The target is a DUF3572 family protein from an unclassified Methylobacterium.

Target sequence: MNRKSLQDDGSTRATAADHNLAVDVLGWMVADEDRLFPFLNATGLSPEDVRASLSDPAFLVGVLDHVMGDEPVLLACAQGLDIKPERIAAAWRRLSPQQSDEF

Starting nanobody, numbered sequentially along its chain: QVQLVETGGGLVQPGGSLKLSCAASGSISSLIAMGWYRQAPGKQRELVATMLRPTPFISEDSVKGRFTISRDNAKNTVYLQMNSLKPEDTAVYYCNAVENLLTPEEYWGQGTQVTVSS

Predicted complex (target, then binder):
Amino acid sequence: MNRKSLQDDGSTRATAADHNLAVDVLGWMVADEDRLFPFLNATGLSPEDVRASLSDPAFLVGVLDHVMGDEPVLLACAQGLDIKPERIAAAWRRLSPQQSDEF
Amino acid sequence: QVQLVETGGGLVQPGGSLKLSCAASGSISSLIAMGWYRQAPGKQRELVATMLRPTPFISEDSVKGRFTISRDNAKNTVYLQMNSLKPEDTAVYYCNAVENLLTPEEYWGQGTQVTVSS
């Protein structure tokens, strides 16, 4: 437990920045119909439901699940947002409802 | 507590333009969405457009290409530029905002009337 890469005993609790990033990922996805419609089809949601679901924490986790489940999409998203893919992955882990010590 | 104030509504001829403004004030921590719904007589309220942080999202196909949403983050203000207006756009336009998920609160303005009539 001496390594900084083990989170330094730091919290794995999601932050406002993680939440904001999840909304930015959603923004990247809605900006292109070729990215948006596969997500809507997979979830059964309408475009109006996307906005209505912002108050549901599970929805934003679902947005990140979608991107994390397809490496080319994840890398394109990271490039589009000008961030490292690892930042998206970290937000995804912190926002997911179950955490473990496995990192 | 957040208050939303809409301005810019009015009467306009078909083909005309209006720009709506919505300013957020009060105890603001972090807004993740700010945008516009509308409700025409006898219809359900519907999402028109919203800013998802810096990203615009226009939900209604009938307004795509005619309406533009933008935000001034320094003023916590969102704008809806409405061009090529049609009688079907006649409605009360409501500003809406959402705070972050840590305290997920949704706020509504009082509405501003937009009337498109020849």
């Amino acid at each position: 437990m001496n390594r900084k890469s083990l989170q330094d005993d730091g919290s794995t609790r999601a932050t406002a920045a993680d939440h904001n990033l999840a909304v930015d990922v959603l923004g990247w996805m809605v900006a292109d119909e070729d990215r948006l419609f596969p997500f809507l089809n997979a979830t059964g949601l309408s475009p109006e439901d996307v906005r209505a679901s912002l108050s549901d924490p599970a929805f934003l986790v679902g947005v990140l699940d979608h991107v994390m489940g397809d490496e080319p999409v994840l890398l394109a998203c990271a490039q589009g947002l000008d961030i490292k893919p690892e930042r998206i992955a970290a937000a995804w882990r912190r926002l997911s409802p179950q955490q473990s010590d496995e990192f | 507590q957040v208050q939303l104030v809409e301005t810019g509504g009015g009467l306009v001829q078909p083909g005309g333009s209006l720009k709506l403004s919505c300013a957020a004030s009060g105890s603001i921590s972090s807004l993740i969405a700010m945008g516009w719904y509308r409700q025409a007589p006898g219809k359900q309220r519907e999402l028109v457009a919203t800013m998802l942080r810096p990203t615009p999202f226009i939900s209604e196909d009938s307004v795509k290409g005619r309406f533009t949403i933008s935000r001034d983050n320094a003023k916590n203000t969102v704008y809806l530029q409405m061009n090529s207006l049609k009688p079907e756009d006649t409605a009360v336009y409501y500003c809406n905002a959402v705070e972050n998920l840590l305290t997920p609160e949704e706020y509504w303005g009082q509405g501003t009337q937009v009337t498109v009539s020849s």

All structures and binding outcomes here are computed predictions, not measurements.

## Variant 1: p.Ile32Asn

Binder Ile32, in CDR1, rests against target His19 and Val23. In the event of p.Ile32Asn, predicted affinity will probably fall sharply. No reliable pose emerges, but a polar amide is plausibly a poor partner for the nonpolar valine. The starting nanobody remains the working design.

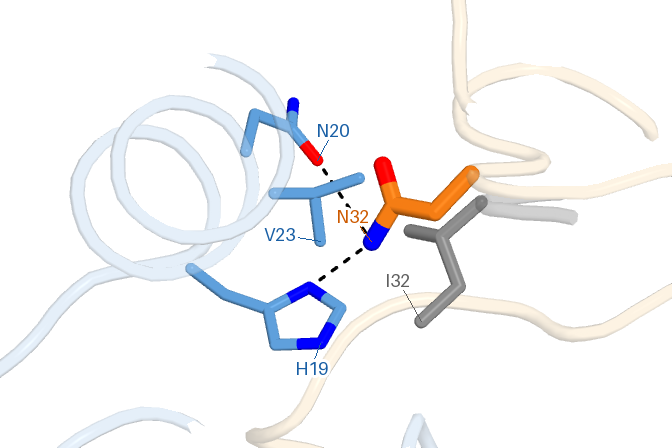
Binder p.Ile32Asn, with the old side chain in gray, the new one in orange, and target His19, Asn20 and Val23 in blue. Only one of the repeated predictions is pictured each time, with dashes for its possible hydrogen bonds; some don't hold up in repeat predictions, and the text doesn't count them.

## Variant 2: p.Phe57Val

The ring of binder Phe57, in CDR2, lies against target Val30, Pro47 and Val50. The predicted outcome of p.Phe57Val for engagement of the target is a loss, and the edit is dropped. The new contacts are uncertain, though valine is probably too short to cover this hydrophobic patch.

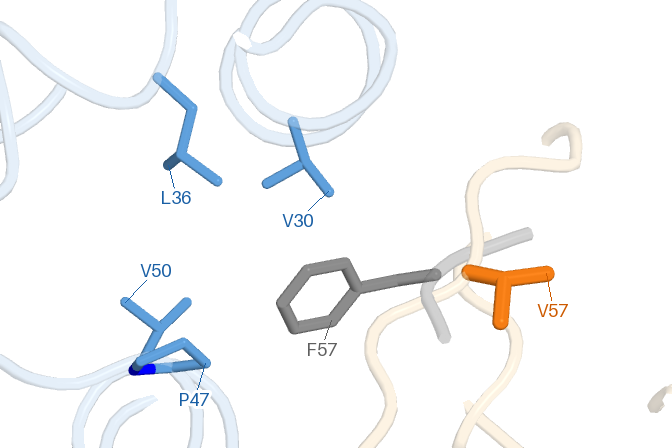
Binder p.Phe57Val with target Val30, Leu36, Pro47 and Val50.

## Variant 3: p.Phe57Asp

Aspartate replaces the same ring beside target Val30, Pro47 and Val50. With p.Phe57Asp, the modelled binder appears to bind far less tightly, so Phe57 stays. The variant cannot be placed with confidence. A carboxylate would presumably pay heavily for leaving water to sit among nonpolar groups.

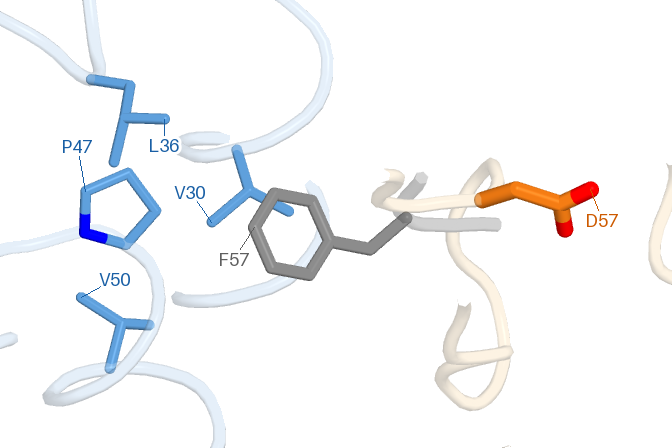
Binder p.Phe57Asp with target Val30, Leu36, Pro47 and Val50.

## Variant 4: p.Arg53Tyr + p.Leu102Asn

Binder Arg53, in CDR2, lies along target Asn20, Val23 and Asp24, forming a hydrogen bond to the Asn20 backbone and a salt bridge with Asp24. Binder Leu102, in CDR3, touches target Ala16. The pair of edits is expected to weaken binding greatly and is discarded. No dependable pose results. Losing the positive charge or the leucine's nonpolar contact could each be responsible.

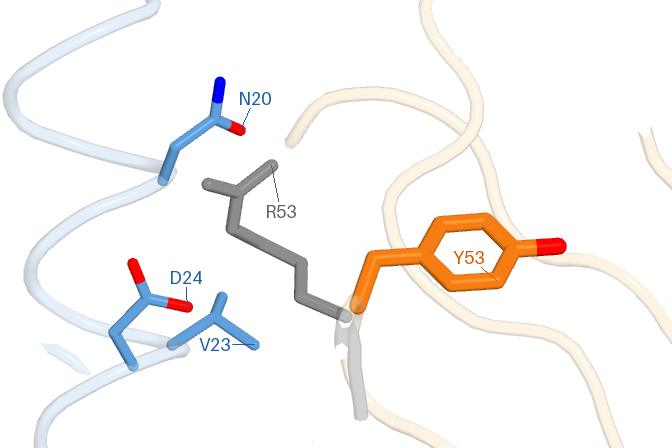
Binder p.Arg53Tyr, laid onto the earlier design's pose, with target Asn20, Val23 and Asp24.

## Variant 5: p.Pro54Ala

Binder Pro54, in CDR2, only grazes target Asp24. According to the structural model, p.Pro54Ala greatly increases binding, and it enters the working design. Ala54 makes no stable contact with the target, so its contacts do not explain the gain. Removing proline's backbone constraint may let the loop settle more favorably.

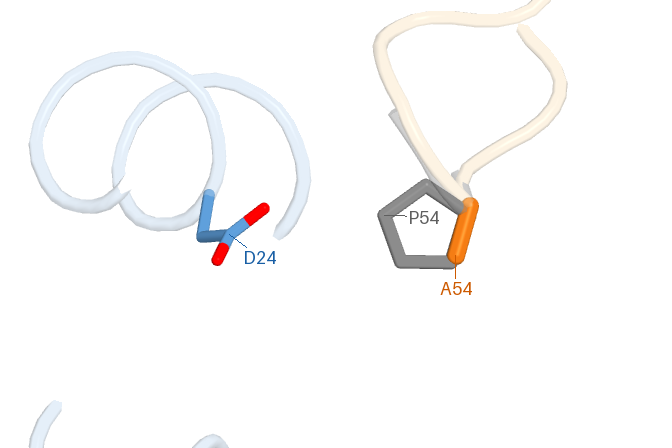
Binder p.Pro54Ala with target Asp24.

## Variant 6: p.Phe57Leu

Leucine replaces binder Phe57, which still meets target Val30, Pro47 and Val50. The p.Phe57Leu mutation compromises predicted affinity and is not kept. Leu57 reaches Pro47 and Val50 but misses Val30. Binder Leu52 trades target Val30 for Leu54, and binder Leu47 loses its backbone hydrogen bond to target Glu48. The patch seems to prefer a broad ring to a branched chain.

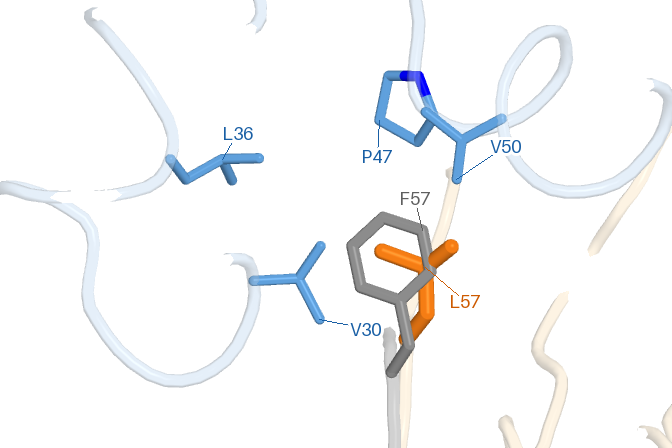
Binder p.Phe57Leu with target Val30, Leu36, Pro47 and Val50.

## Variant 7: p.Leu52Ile

Binder Leu52, in CDR2, nestles against target Leu26 and Val30. In the event of p.Leu52Ile, computed affinity will probably drop steeply, so leucine stays. Ile52 touches target Leu26 and Leu54. Binder Thr50 gains a hydrogen bond to target Arg51, but binder Glu106 loses its salt bridge there, and binder Arg53 no longer lies against target Asn20 and Asp24. Branching closer to the backbone may disturb the fit well beyond the edited residue.

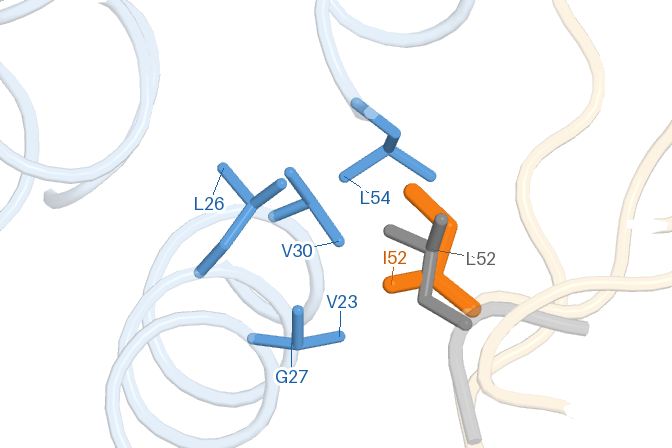
Binder p.Leu52Ile with target Val23, Leu26, Gly27, Val30 and Leu54.

## Variant 8: p.Asn100Ser

Binder Asn100, in CDR3, forms a hydrogen bond with target Asn20. The modelled outcome of p.Asn100Ser for engagement is essentially no change, and the working design keeps asparagine. Ser100 merely brushes target His19. The lost bond may be worth little because water can satisfy the same groups.

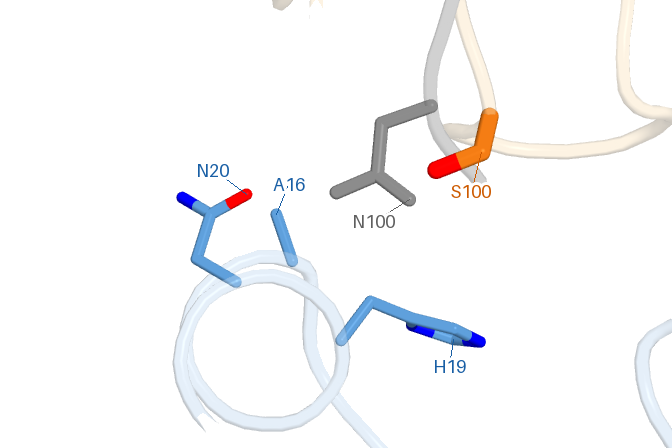
Binder p.Asn100Ser with target Ala16, His19 and Asn20.

## Variant 9: p.Val98Ala + p.Thr103Phe

In the binder's CDR3, Val98 skims target Arg51 and Ser55, while Thr103 has no lasting target contact. With both edits, the modelled binder appears to bind more tightly, and both are carried forward. Ala98 just reaches Arg51, Phe103 finds no steady partner, and binder Ile32 gains contact with target Leu54. The benefit may be indirect and cannot be assigned to either edit alone.

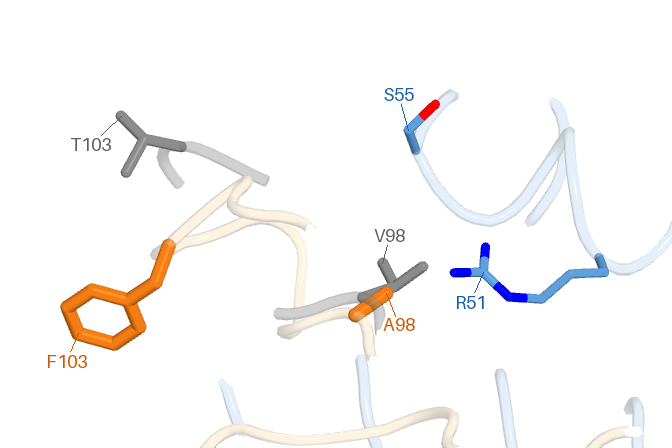
Binder p.Val98Ala + p.Thr103Phe with target Arg51 and Ser55.

## Variant 10: p.Ala98Leu

The binder's new Ala98 makes only glancing contact with target Arg51. The edit p.Ala98Leu is expected to improve binding and joins the working design. Leu98 presses against target Arg51 and Leu54, probably filling space that alanine and valine cannot reach. Meanwhile, binder Ile32 leaves target Leu54, binder Leu101 leaves target Pro57, and binder Leu47 loses its backbone hydrogen bond to target Glu48.

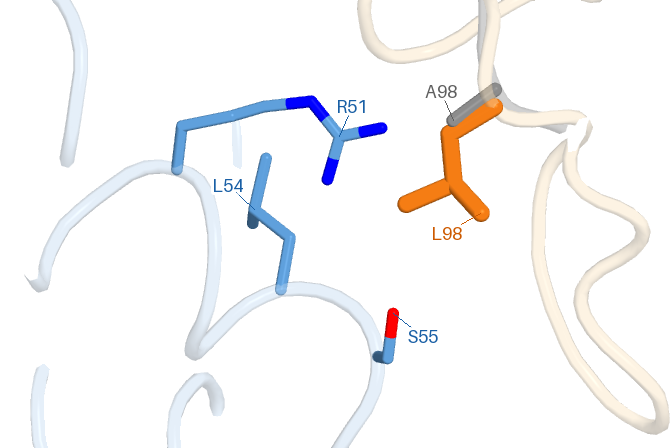
Binder p.Ala98Leu with target Arg51, Leu54 and Ser55.

## Variant 11: p.Phe57Leu + p.Asn100Ser

Binder Phe57 covers target Val30, Pro47 and Val50, and binder Asn100 hydrogen-bonds to target Asn20. According to the structural model, the pair of edits decreases binding, and neither is kept. Leu57 retains the ring's partners, Ser100 grazes target Ala16 and His19, and binder Ser59 parts from target Pro47. The earlier single edits point to p.Phe57Leu as the likelier cause, suggesting that touching the same residues does not ensure an equal fit.

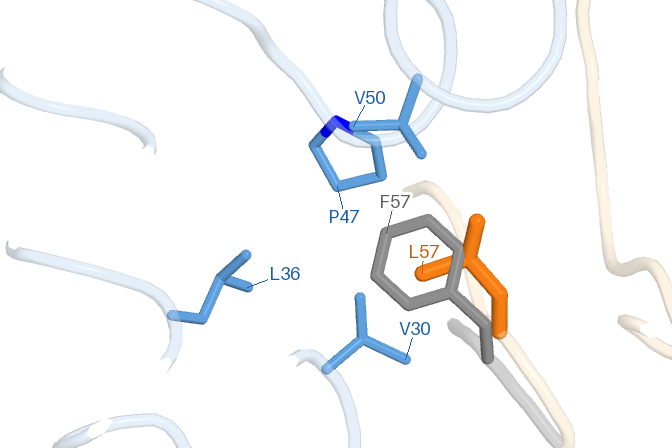
Binder p.Phe57Leu with target Val30, Leu36, Pro47 and Val50.

## Variant 12: p.Phe57His

Histidine replaces the binder's phenyl ring on target Val30, Pro47 and Val50. The p.Phe57His mutation severely compromises predicted affinity and is dropped. His57 hydrogen-bonds to the Pro47 backbone and touches Val50, but loses Val30. Binder Ala33 and Ser59 lose target Arg51 and Pro47, respectively, although binder Glu60 escapes the like charge of target Glu48. A hydrogen bond apparently cannot compensate for a smaller, more polar ring here.

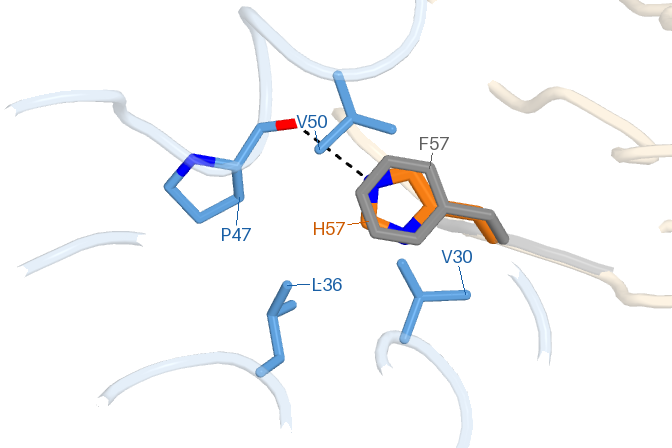
Binder p.Phe57His with target Val30, Leu36, Pro47 and Val50.

## Variant 13: p.Arg53Trp

Binder Arg53 runs along target Asn20, Val23 and Asp24, pairing its charge with the aspartate. In the event of p.Arg53Trp, predicted affinity will probably decrease greatly, so arginine stays. Trp53 lies on target Val23, Leu26 and Gly27. Binder Thr55 shifts from target Gly27 to Val30 and binder Phe57 gains target Leu36, while binder Ile32 and Leu52 lose target Val23 and Leu26, respectively. The missing salt bridge and the displaced neighbors probably both contribute.

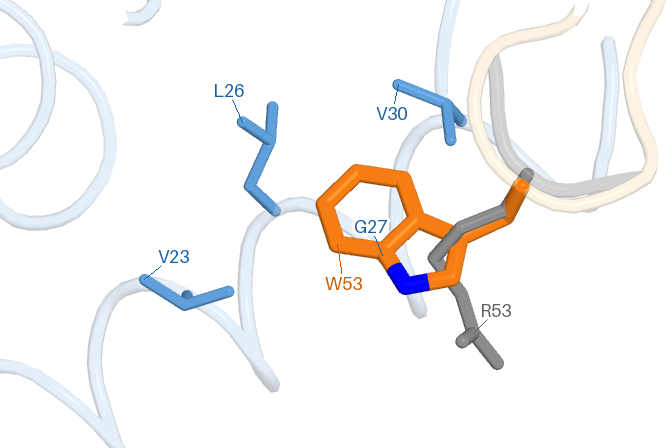
Binder p.Arg53Trp, with the old binder laid onto the new pose, beside target Val23, Leu26, Gly27 and Val30.

## Variant 14: p.Leu101Phe

Binder Leu101, in CDR3, leans on target His19. The predicted outcome of p.Leu101Phe for engagement is little or no change, and leucine is retained. Phe101 keeps His19 and adds target Pro57, suggesting room for a larger nonpolar group but little reward for it.

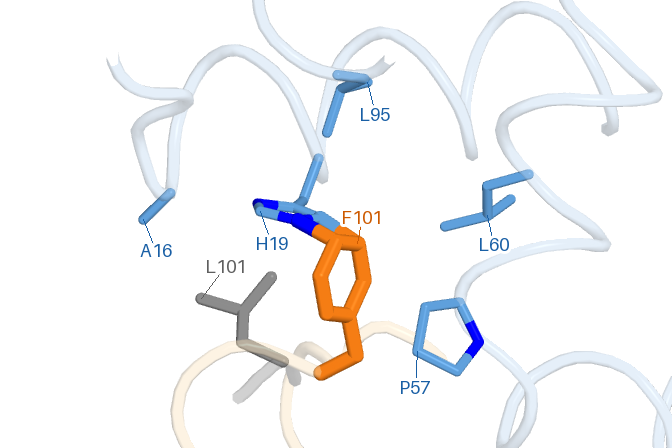
Binder p.Leu101Phe with target Ala16, His19, Pro57, Leu60 and Leu95.

## Variant 15: p.Ile32Arg + p.Leu101Arg

Binder Ile32 touches target Val23, and binder Leu101 touches target His19. With arginine at both positions, the modelled binder appears to bind much less tightly, and the pair is discarded. Arg32 meets target Val23 and Leu54, hydrogen-bonding to the latter's backbone, while Arg101 has no stable target contact. Binder Leu98 gains target Ser55, but binder Phe57, Ser59 and Lys64 lose target Val50, Pro47 and Glu33, respectively. Charge probably suits these nonpolar contacts poorly, though the edits' effects cannot be separated.

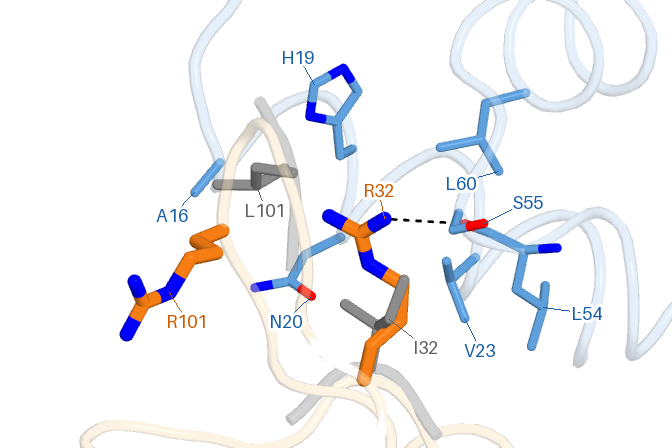
Binder p.Ile32Arg + p.Leu101Arg with target residues including His19, Val23 and Leu54.

## Variant 16: p.Ala33Phe

Binder Ala33, in CDR1, sits against target Arg51. The edit p.Ala33Phe is expected to weaken binding drastically and is not adopted. The resulting pose is unreliable, but a phenyl ring may simply overfill a space suited to a methyl group.

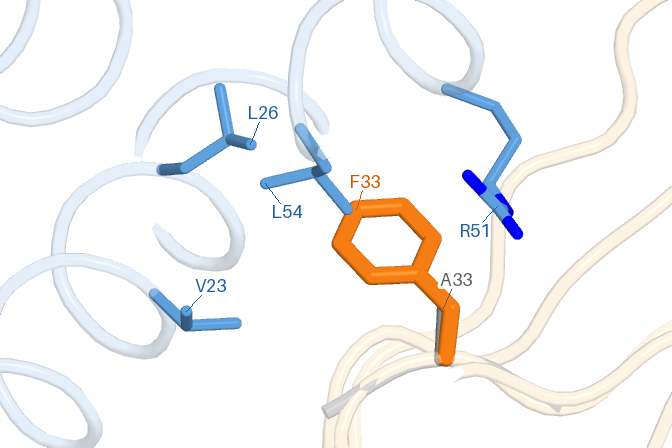
Binder p.Ala33Phe, laid onto the earlier design's pose, with target Val23, Leu26, Arg51 and Leu54.

## Variant 17: p.Asn100Arg

Binder Asn100 still hydrogen-bonds to target Asn20. According to the structural model, p.Asn100Arg leaves binding essentially unaffected, and the working design stands. Arg100 makes no persistent target contact, and binder Leu101 loses target His19. As with serine, the hydrogen bond seems dispensable.

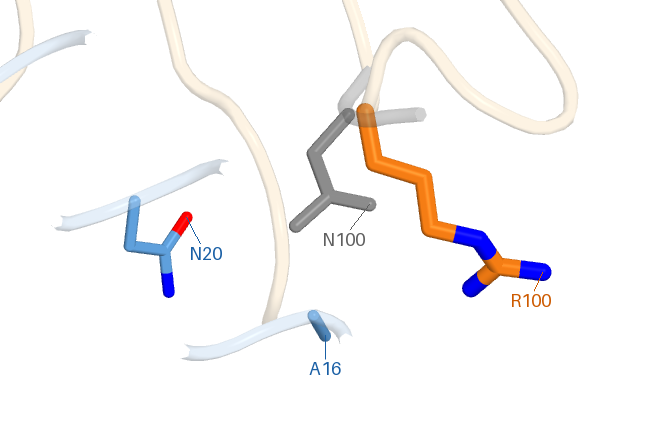
Binder p.Asn100Arg with target Ala16 and Asn20.

## What the target wants

The best design carries p.Pro54Ala + p.Val98Leu + p.Thr103Phe. It has a confidently modelled interface and is predicted to bind far better than the starting nanobody.

Final sequence: QVQLVETGGGLVQPGGSLKLSCAASGSISSLIAMGWYRQAPGKQRELVATMLRATPFISEDSVKGRFTISRDNAKNTVYLQMNSLKPEDTAVYYCNALENLLFPEEYWGQGTQVTVSS

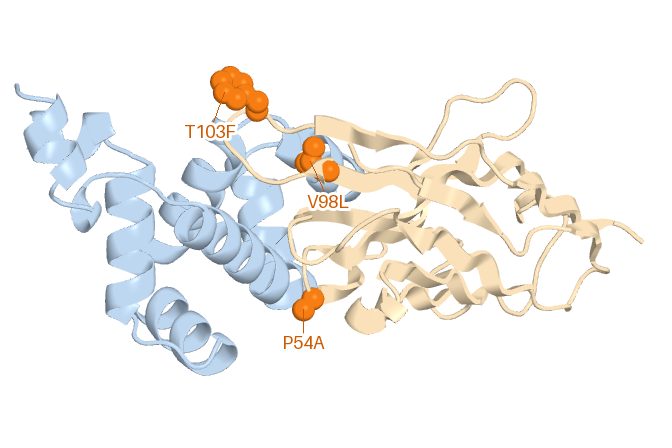
The whole final complex, with the target in pale blue, the binder in pale orange and the side chains that differ from the start as orange spheres.

The predictions favor close nonpolar packing against the target's helices, supported by salt bridges. In the binder's CDR2, they favor the broad ring of Phe57 over target Val30, Pro47 and Val50, the shape of Leu52 against target Leu26 and Val30, and the positive charge of Arg53 beside target Asp24. Alanine is preferred to proline at binder position 54. In CDR1, they favor nonpolar Ile32 on target Val23 and small Ala33 beside target Arg51. In CDR3, Leu98 supplies the reach to meet target Arg51 and Leu54. Binder Asn96 and Glu106 also give that arginine a hydrogen bond and a salt bridge, though neither is tested by an edit.

Binder position 100 tolerates serine or arginine, position 101 tolerates phenylalanine, and the separate value of Phe103 is unknown. The predictions argue against smaller or polar side chains at binder position 57, isoleucine at 52, aromatic replacements at 53, bulk at 33 and polarity at 32.